# Tuning an antibody Fv against a YdaS family helix-turn-helix protein

Target, a YdaS family protein from Comamonadaceae: MNLKNYLFTKDKQGRIDFAASCGTTLGHLTNVANGYRAASVELAVLIEQQSGGEVTRQELFPDRYARMWPELGLGVPVSNHIS

Starting Fv (VH and VL): VH: QVQLPESGPRLVKPSETLSLTCSVSGESVSNEYGFWTWIRQHPGKGLEWIGNIDSEGDTDYSPSLKTRLTISIDTSKNQFYLRLNSATAADTAVYYCARERQDDDDDSGDSTVLAVWGQGTTVTVSS VL: DIVMTQSPLSLPVTPGEPASISCRSSQSLDYGSVGSKLDWYLQKPGQSPQLLIYLASNRYSGVPDRFSGSGSGTYFTLKISRVEAEDVGVYYCMQLREGLSTFGQGTKVEIK

Here is the predicted structure of the unmutated complex.
């Protein structure tokens, strides 16, 4: 699920709470969702974790994820969680 | 009513730092959705995007200017700033500040556009 | 780097006639469900630029209906259905893909 669609499954307070759980503000996270800022690697990992895998690193970096995480680029099924 | 007057020295000597201020009224520069943007226009030429700063202090800079460029923000004065080190005659331009505006009145921030511009200030870099 | 190329660079027009300006990008400006991240601006003589169209096709508040935008991917068009004398100036497309913005070279529209 892309980040924008995921955020709009929530009311505004839910979006604020999600942004805080990722260590950021709703404004910054919204700018990332709309493509006006790039997520940091750290923020991308937190978004994936805090969304329960609904928003993946592949969704956040559709053109670059394979170079950033080689295990995701070779047809190997993605583990969205660190267990 | 949001207004964005630019100010600073209109004449800068080569090798000195070009420094400009955008004084924001009608809105806080701490707006969590907003980008505070600098654009310039060389004499007889088109518009050139310089860079922006957001409420988190994150910046994006034009690659051609990045090594000389600093954009900063002062929330207590409701201002944001442009510093361009090592000025040359090629930096002579009209400089605009701008505030990005979200489309519609919703809080989604799903459309950010350069809807409000300052009037521009001419900076000449000359000995 | 995304290169923006406008055509034509100079556009003499007769009042009441239609006008069309195109903008090409070196890469797709489509961004998922957000749409195409391309805006159109007009700079009238002696004025600051003003927003006309955002996200390829949306007229900004107060922009007359004679202005329309269309396109997706790498090719975009601004149309003026009937040019008026007040429409003279330089028109710019601007892309906002990937956190960096780039203007096209501009199209100067003049009454001939």
């Amino acid at each position: 699920m892309n980040l924008k669609n995921y955020l709009f499954t929530k009311d505004k307070q839910g979006r604020i709470d999600f942004a805080a759980s990722c260590g950021t503000t709703l404004g910054h996270l919204t700018n990332v969702a709309n493509g006006y800022r790039a997520a940091s690697v750290e923020l991308a990992v937190l978004i994936e974790q805090q969304s329960g895998g609904e928003v993946t690193r592949q969704e956040l970096f559709p053109d670059r994820y394979a170079r950033m995480w080689p295990e995701l680029g070779l047809g190997v099924p993605v583990s969205n969680h660190i267990s | 009513q949001v207004q964005l007057p630019e100010s600073g020295p209109r004449l800068v000597k080569p090798s000195e730092t070009l420094s400009l201020t955008c004084s924001v009224s009608g809105e806080s520069v701490s707006n969590e959705y907003g980008f505070w943007t600098w654009i310039r226009q060389h004499p007889g030429k088109g518009l050139e995007w310089i860079g922006n700063i957001d409420s988190e202090g994150d910046t994006d800079y034009s690659p051609s200017l990045k090594t000389r460029l600093t954009i900063s923000i002062d929330t207590s004065k409701n201002q944001f700033y442009l510093r361009l080190n090592s000025a040359t005659a090629a930096d002579t331009a009209v400089y605009y500040c701008a505030r990005e505006r979200q489309d519609d009145d919703d809080d989604s921030g799903d459309s950010t556009v350069l809807a409000v511009w300052g009037q521009g200030t001419t900076v000449t870099v000359s000995s | 780097d995304i290169v923006m190329t406008q055509s034509p660079l100079s556009l003499p027009v007769t009042p009441g006639e239609p006008a069309s300006i195109s903008c090409r990008s070196s890469q797709s400006l489509d961004y998922g469900s957000v749409g195409s991240k391309l805006d159109w601006y007009l700079q009238k003589p002696g004025q600051s630029p003003q927003l006309l169209i955002y996200l390829a096709s949306n007229r900004y508040s107060g922009v007359p209906d004679r202005f329309s935008g269309s396109g997706s991917g790498t090719y975009f068009t601004l149309k003026i259905s009937r040019v008026e004398a007040e429409d003279v100036g330089v028109y710019y497309c601007m892309q906002l893909r990937e956190g960096l913005s780039t203007f096209g070279q501009g199209t100067k529209v003049e009454i001939k």

H: and L: mark the binder's heavy and light chains, and unprefixed residues belong to the target. Numbering is sequential along each chain.

The site centred on a helical stretch from G27 to N34 and the following loop, G35, Y36 and R37. Heavy-chain aspartates paired with K4, K12 and R37, while both chains surrounded Y36. All structures and binding outcomes here were computed, not measured.

## 1. H:E32D

The predicted verdict for H:E32D was essentially no change in binding. The CDR-H1 glutamate had rested on G27, and the shorter aspartate could not be placed reliably. The parent sequence was kept.

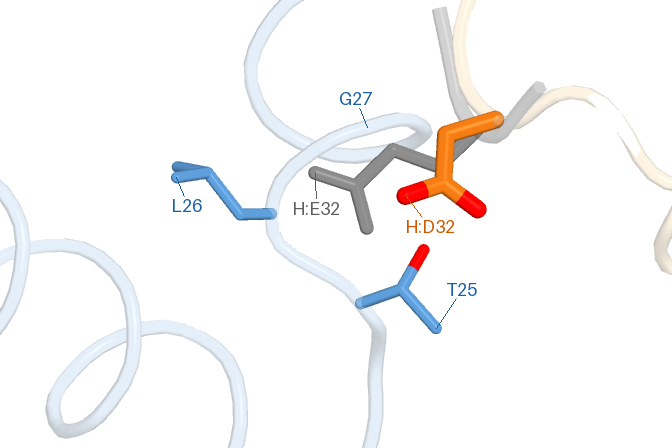
H:E32D near T25, L26 and G27, with the old side chain gray, the new one orange and target residues blue. In every panel, a dashed line is a polar contact in that particular model; only those that persist from model to model count as bonds in the text.

## 2. L:Y31Q + L:V34G

In silico, affinity declined with L:Y31Q + L:V34G. Both CDR-L1 residues had touched N34, and the tyrosine also covered G35. The mutant's pose was uncertain, but lost nonpolar surface was a plausible cause.

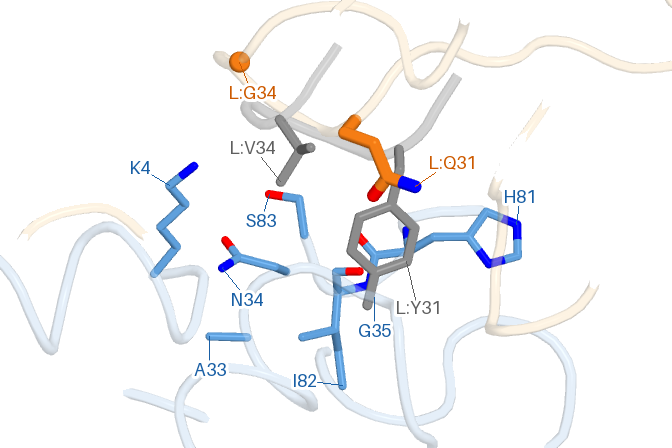
L:Y31Q + L:V34G near K4, A33, N34 and G35.

## 3. H:T59W + H:D110Y

Weaker binding was computed for H:T59W + H:D110Y. H:T59 in CDR-H2 had only grazed R37, whereas H:D110 in CDR-H3 had formed a salt bridge with K4. No dependable pose emerged, so either lost charge or added bulk could have been responsible.

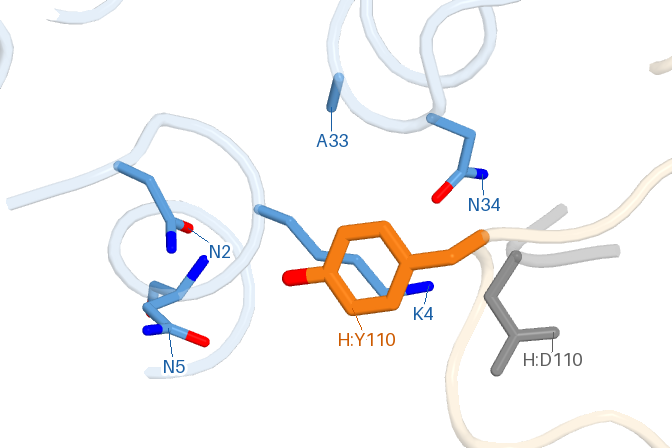
H:D110Y laid onto the parent's pose, near K4 and N34.

## 4. H:E32S + L:V34S

With H:E32S + L:V34S, predicted affinity was lowered. Small polar serines replaced side chains that had lain against G27 and N34, respectively. Reduced packing may explain this, although the new geometry was unresolved.

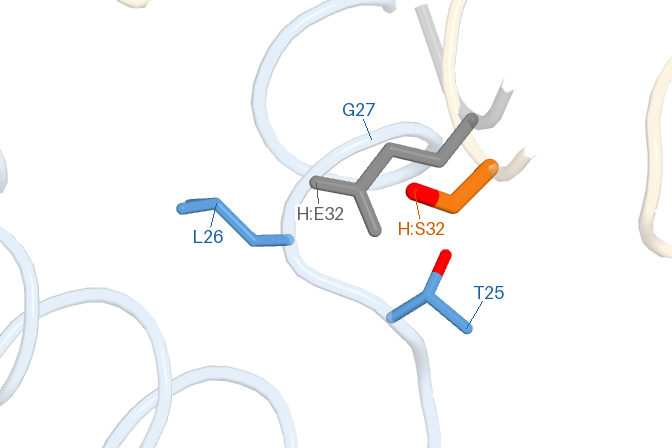
H:E32S near T25, L26 and G27.

## 5. L:S33G

Set against the parent sequence, L:S33G was about equal in modelled binding and was not kept. Both residues merely brushed N2, K4 and N5 from CDR-L1, suggesting the hydroxyl contributed little.

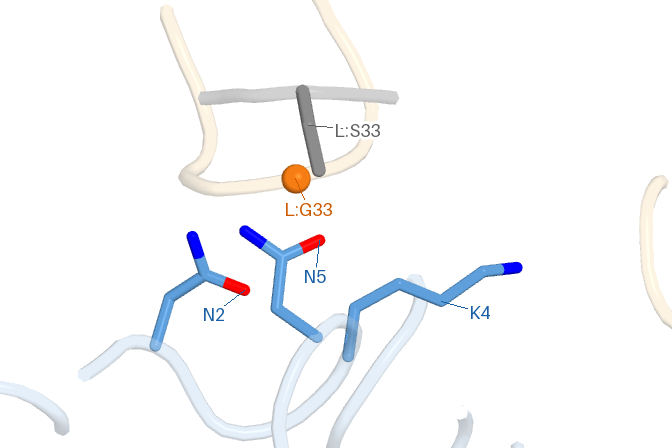
L:S33G near N2, K4 and N5.

## 6. L:V34G

Introducing L:V34G alone was predicted to impair binding. Glycine has no side chain to replace the valine against N34. The pose was uncertain, but this substitution could account for at least part of the decline in mutant 2.

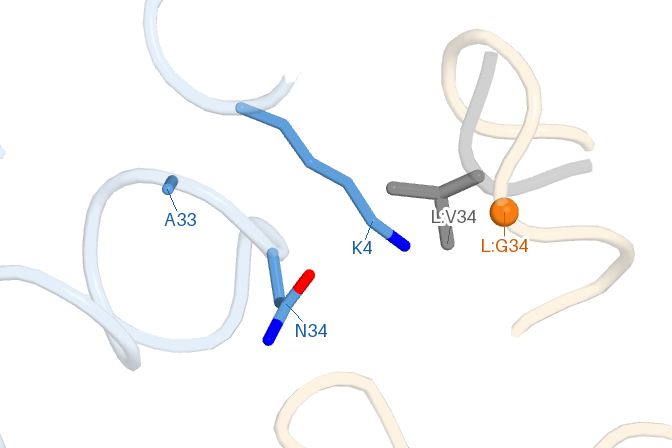
L:V34G near K4, A33 and N34.

## 7. H:E32D + H:E100Y + L:R97K

In silico, affinity improved greatly with H:E32D + H:E100Y + L:R97K, and this became the parent sequence. H:D32 moved its contact from G27 to T25. In CDR-L3, L:K97 skimmed G35 and Y36 instead of D63. Neither residue at H:100 in CDR-H3 touched the target consistently.

Nearby, H:Q102 gained a hydrogen bond to the G27 backbone and packing against T30, while H:F35 left N31 and Y36. Since H:E32D alone had been neutral, the other substitutions or the combination probably mattered, but their direct contacts did not explain so large a gain.

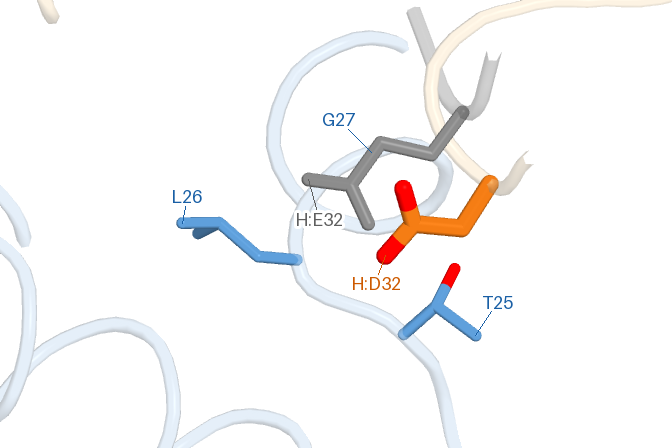
H:E32D beside T25, L26 and G27.

## 8. H:Y33I

The calculation for H:Y33I gave weaker binding. The CDR-H1 tyrosine had lain against G27, while isoleucine made no lasting contact. Glycine leaves a helix's backbone exposed, and a flat ring probably covered it better than a branched chain.

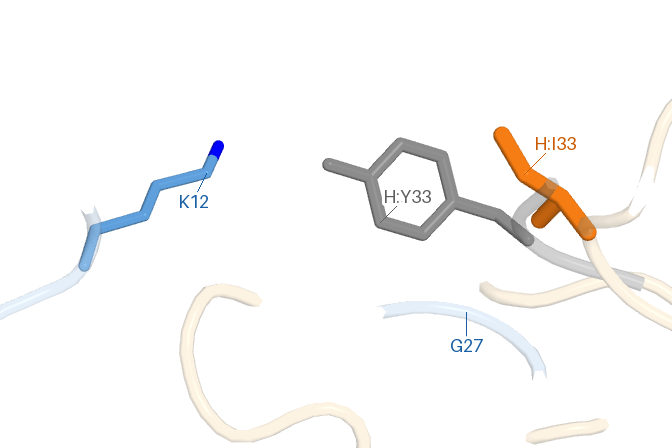
H:Y33I with K12 and G27.

## 9. H:T112F + L:E98L

For H:T112F + L:E98L, expected affinity fell sharply. H:T112 in CDR-H3 had hydrogen-bonded to N31 and touched Y36. L:E98 in CDR-L3 had contacted A38 and made backbone hydrogen bonds with G35 and Y36. Hydrophobic replacements may have disrupted this polar arrangement, though there was no reliable pose to confirm it.

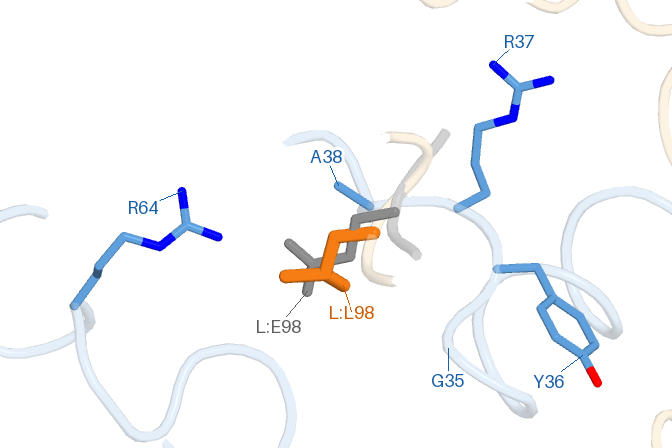
L:E98L near G35, Y36, A38 and R64.

## 10. H:D110P + L:G99S

Compared with the parent sequence, H:D110P + L:G99S was far inferior in predicted binding. H:D110 had paired with K4 and bonded to Y36 through its backbone, and L:G99 in CDR-L3 had shared a backbone hydrogen bond with Y36. Proline removes both charge and backbone NH, while serine restricts glycine's flexibility. With the pose undetermined, either could have mattered.

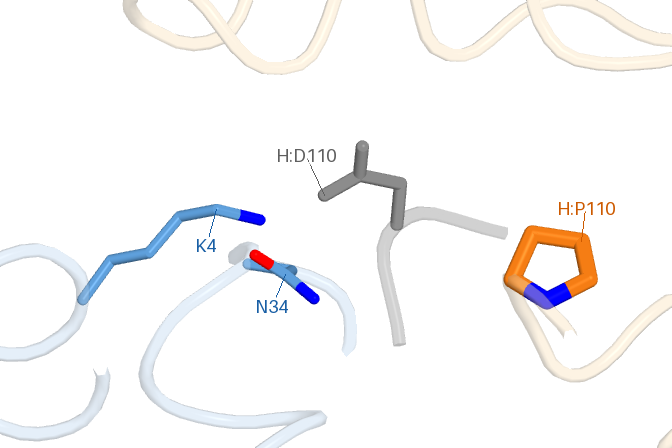
H:D110P laid onto the parent's pose, near K4 and N34.

## 11. H:Q102I + L:S33G

The computed verdict for H:Q102I + L:S33G was improvement, and both were carried forward. In CDR-H3, the glutamine's contacts with G27, T30 and N31 gave way to isoleucine packing against N34 and Y36. L:G33 remained peripheral. The pose shifted, bringing H:D32 to G27 and N31, and H:Y33 to T30.

Because L:S33G had been neutral earlier, hydrophobic contact with the Y36 ring was the likelier explanation.

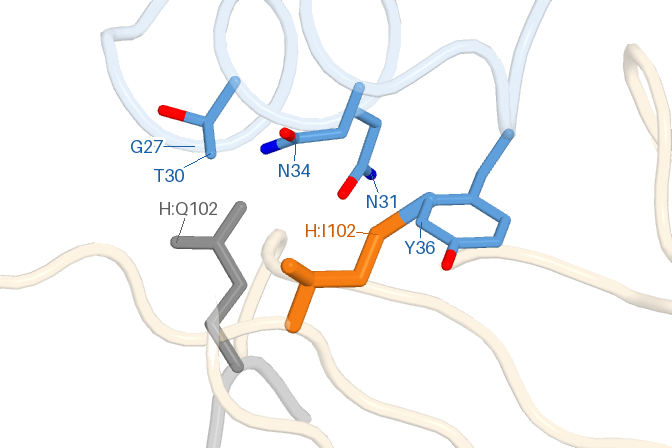
H:Q102I with G27, T30, N31, N34 and Y36.

## 12. H:D104Q + H:D106W

Modelled affinity for H:D104Q + H:D106W was on par with the parent sequence, which was retained. These CDR-H3 aspartates had formed salt bridges with K4 and R15, respectively. Glutamine preserved a hydrogen bond to N34, and tryptophan spread across K4, L7, F8, R15 and T30. The added packing apparently just offset the lost charge pairs.

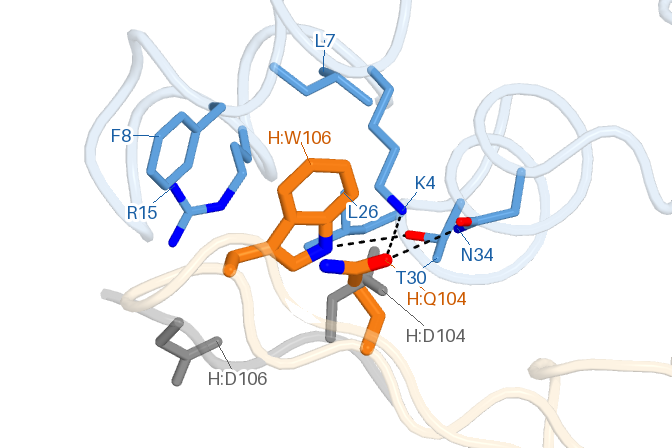
H:D104Q + H:D106W with K4, F8, R15, T30 and N34.

## 13. L:Y31P + L:G32N + L:G33L

Much weaker binding was computed for L:Y31P + L:G32N + L:G33L. Proline lost the tyrosine's hydrogen bond to the V32 backbone and its cover over N34 and G35, while the other two residues only grazed N2. The pose moved and the CDR-H3 salt bridges from H:D104 and H:D106 broke, suggesting that reshaping CDR-L1 had disturbed both chains.

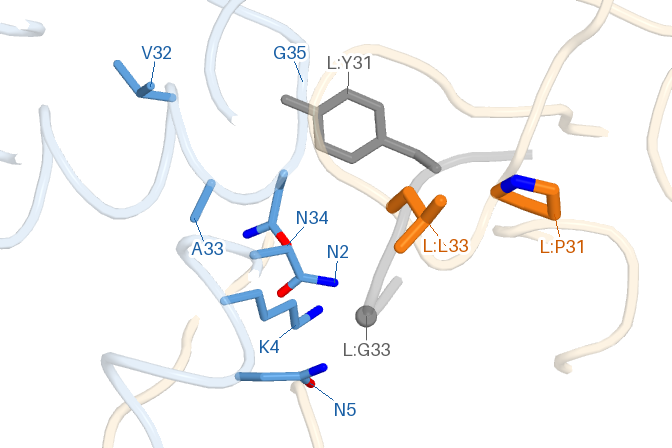
L:Y31P + L:G33L near N2, V32, N34 and G35.

## 14. H:Y100E + L:G33S

The double reversion H:Y100E + L:G33S lowered predicted affinity steeply and left no trustworthy pose. In the parent sequence, H:Y100 had come to rest against Y36, whereas L:G33 hardly met the target. Given mutant 5, replacing the aromatic ring with a charge was the more probable cause.

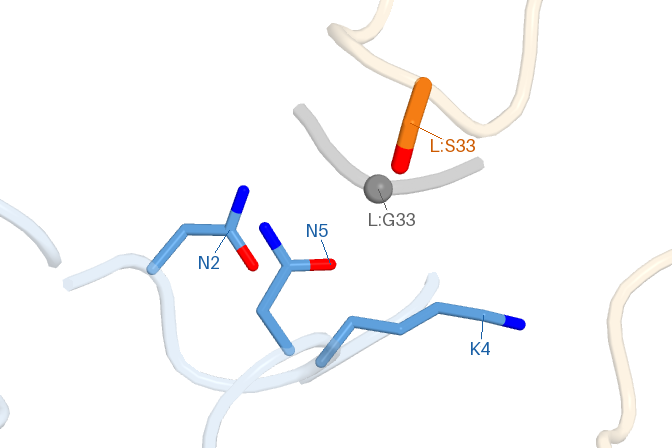
L:G33S near N2, K4 and N5.

## 15. H:Y33H + L:E98Y

Against the parent sequence, H:Y33H + L:E98Y was indistinguishable in computed binding and was not adopted. Histidine maintained contact with G27 and T30, consistent with a preference for rings there. L:Y98 held on to G35 and A38, trading a salt bridge with R64 for a hydrogen bond to D63.

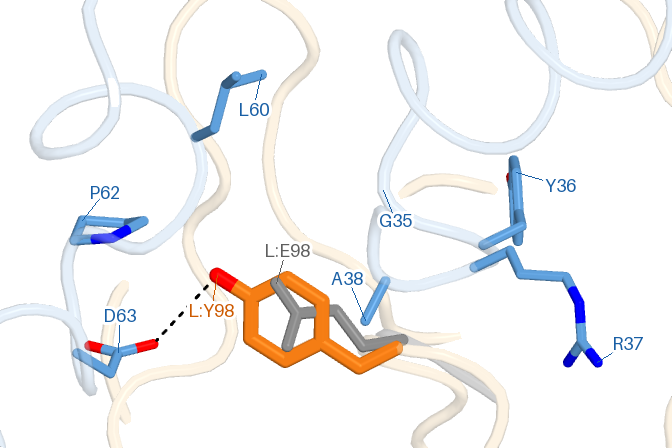
L:E98Y near G35, A38 and D63.

## 16. H:Y33F + L:Y31F

Introducing H:Y33F + L:Y31F was predicted to improve binding, and the mutant became the parent sequence. H:F33 added L26 to its contacts with G27 and T30. L:F31 lost the hydrogen bond to V32 but still covered N34 and G35. The rings seemed to matter more than the hydroxyls, though neither substitution was tested alone.

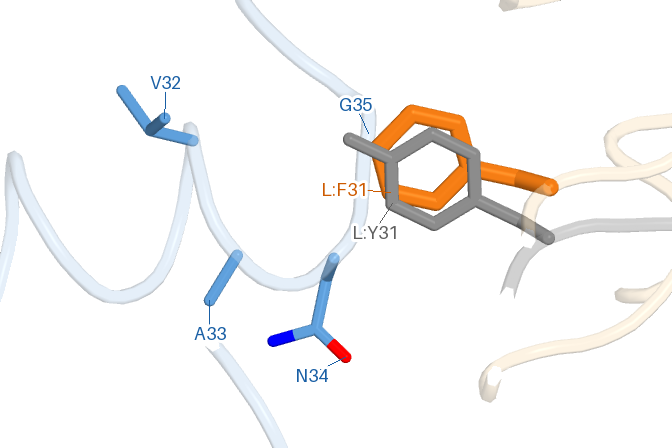
L:Y31F near V32, N34 and G35.

## 17. L:G99A

In silico, affinity declined with L:G99A. The glycine's backbone hydrogen bond with Y36 disappeared, leaving alanine only glancing contact with G35, Y36 and R37. Even a methyl group apparently hindered the close approach of the two backbones, which would also fit mutant 10.

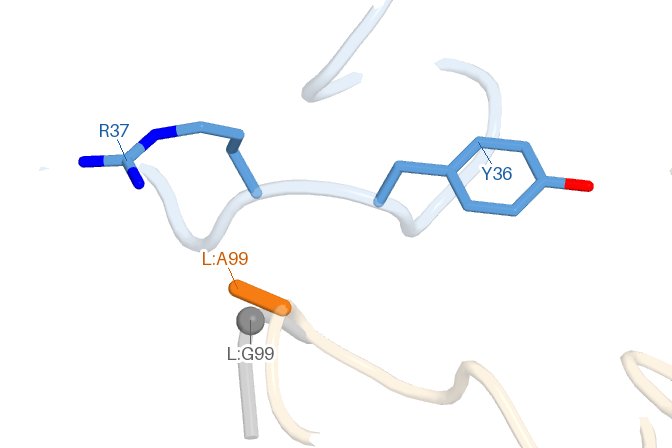
L:G99A beside Y36 and R37.

## 18. L:E98Q

Tighter binding was computed for L:E98Q, and it was kept. Glutamine retained the backbone bond with G35 and the contact with A38, but exchanged the R64 salt bridge for a hydrogen bond to the backbone of target L60. L:F31 also reached P62. Unlike a carboxylate, an amide can donate to a backbone carbonyl, and it may also sit more comfortably near acidic D63.

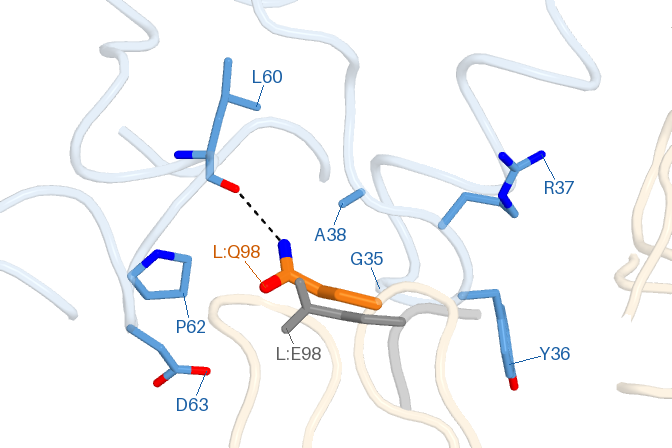
L:E98Q near G35, A38, L60, P62 and D63.

## The resulting design and the target's preferences

Mutant 18 was the overall best, with far better predicted binding than the start. It carried H:E32D + H:Y33F + H:E100Y + H:Q102I and L:Y31F + L:S33G + L:R97K + L:E98Q.

Final Fv: VH: QVQLPESGPRLVKPSETLSLTCSVSGESVSNDFGFWTWIRQHPGKGLEWIGNIDSEGDTDYSPSLKTRLTISIDTSKNQFYLRLNSATAADTAVYYCARYRIDDDDDSGDSTVLAVWGQGTTVTVSS VL: DIVMTQSPLSLPVTPGEPASISCRSSQSLDFGGVGSKLDWYLQKPGQSPQLLIYLASNRYSGVPDRFSGSGSGTYFTLKISRVEAEDVGVYYCMQLKQGLSTFGQGTKVEIK

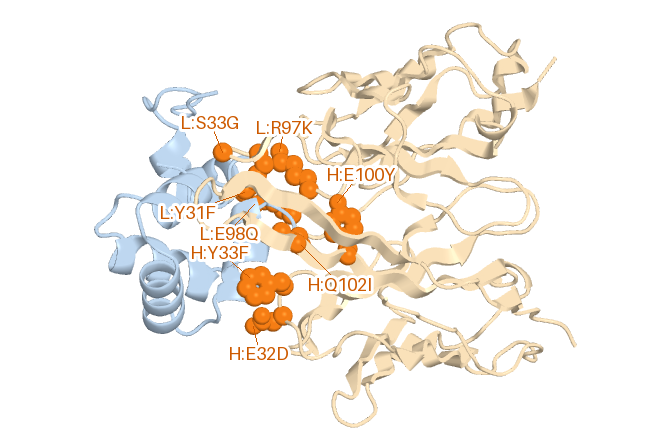
The final complex, with the target pale blue, the binder pale orange and side chains that differ from the start as orange spheres.

The predictions favored an aromatic and aliphatic enclosure for Y36, built from H:F35, H:Y100, H:I102 and L:L96, with L:K37 adding hydrogen bonds. Alongside it, CDR-L3 paired backbone to backbone with G35 and Y36, doing best with glutamine at L:98 and glycine at L:99. Flat rings at H:33 and L:31 suited the surfaces around G27 and G35, and valine at L:34 supplied packing against K4 and N34.

Complementary charges ringed this core: H:D54 and H:D60 met R37, H:D104 met K4, H:D106 met R15, and L:K97 met D63. Trading the H:104 and H:106 charges for broader packing brought no predicted gain.

The models argued against shrinking L:V34, enlarging L:G99 or putting isoleucine at H:33. Less directly, since the evidence came from combined substitutions, they also disfavored glutamate at H:100, prolines at L:31 or H:110, and hydrophobic residues at H:112 and L:98 together.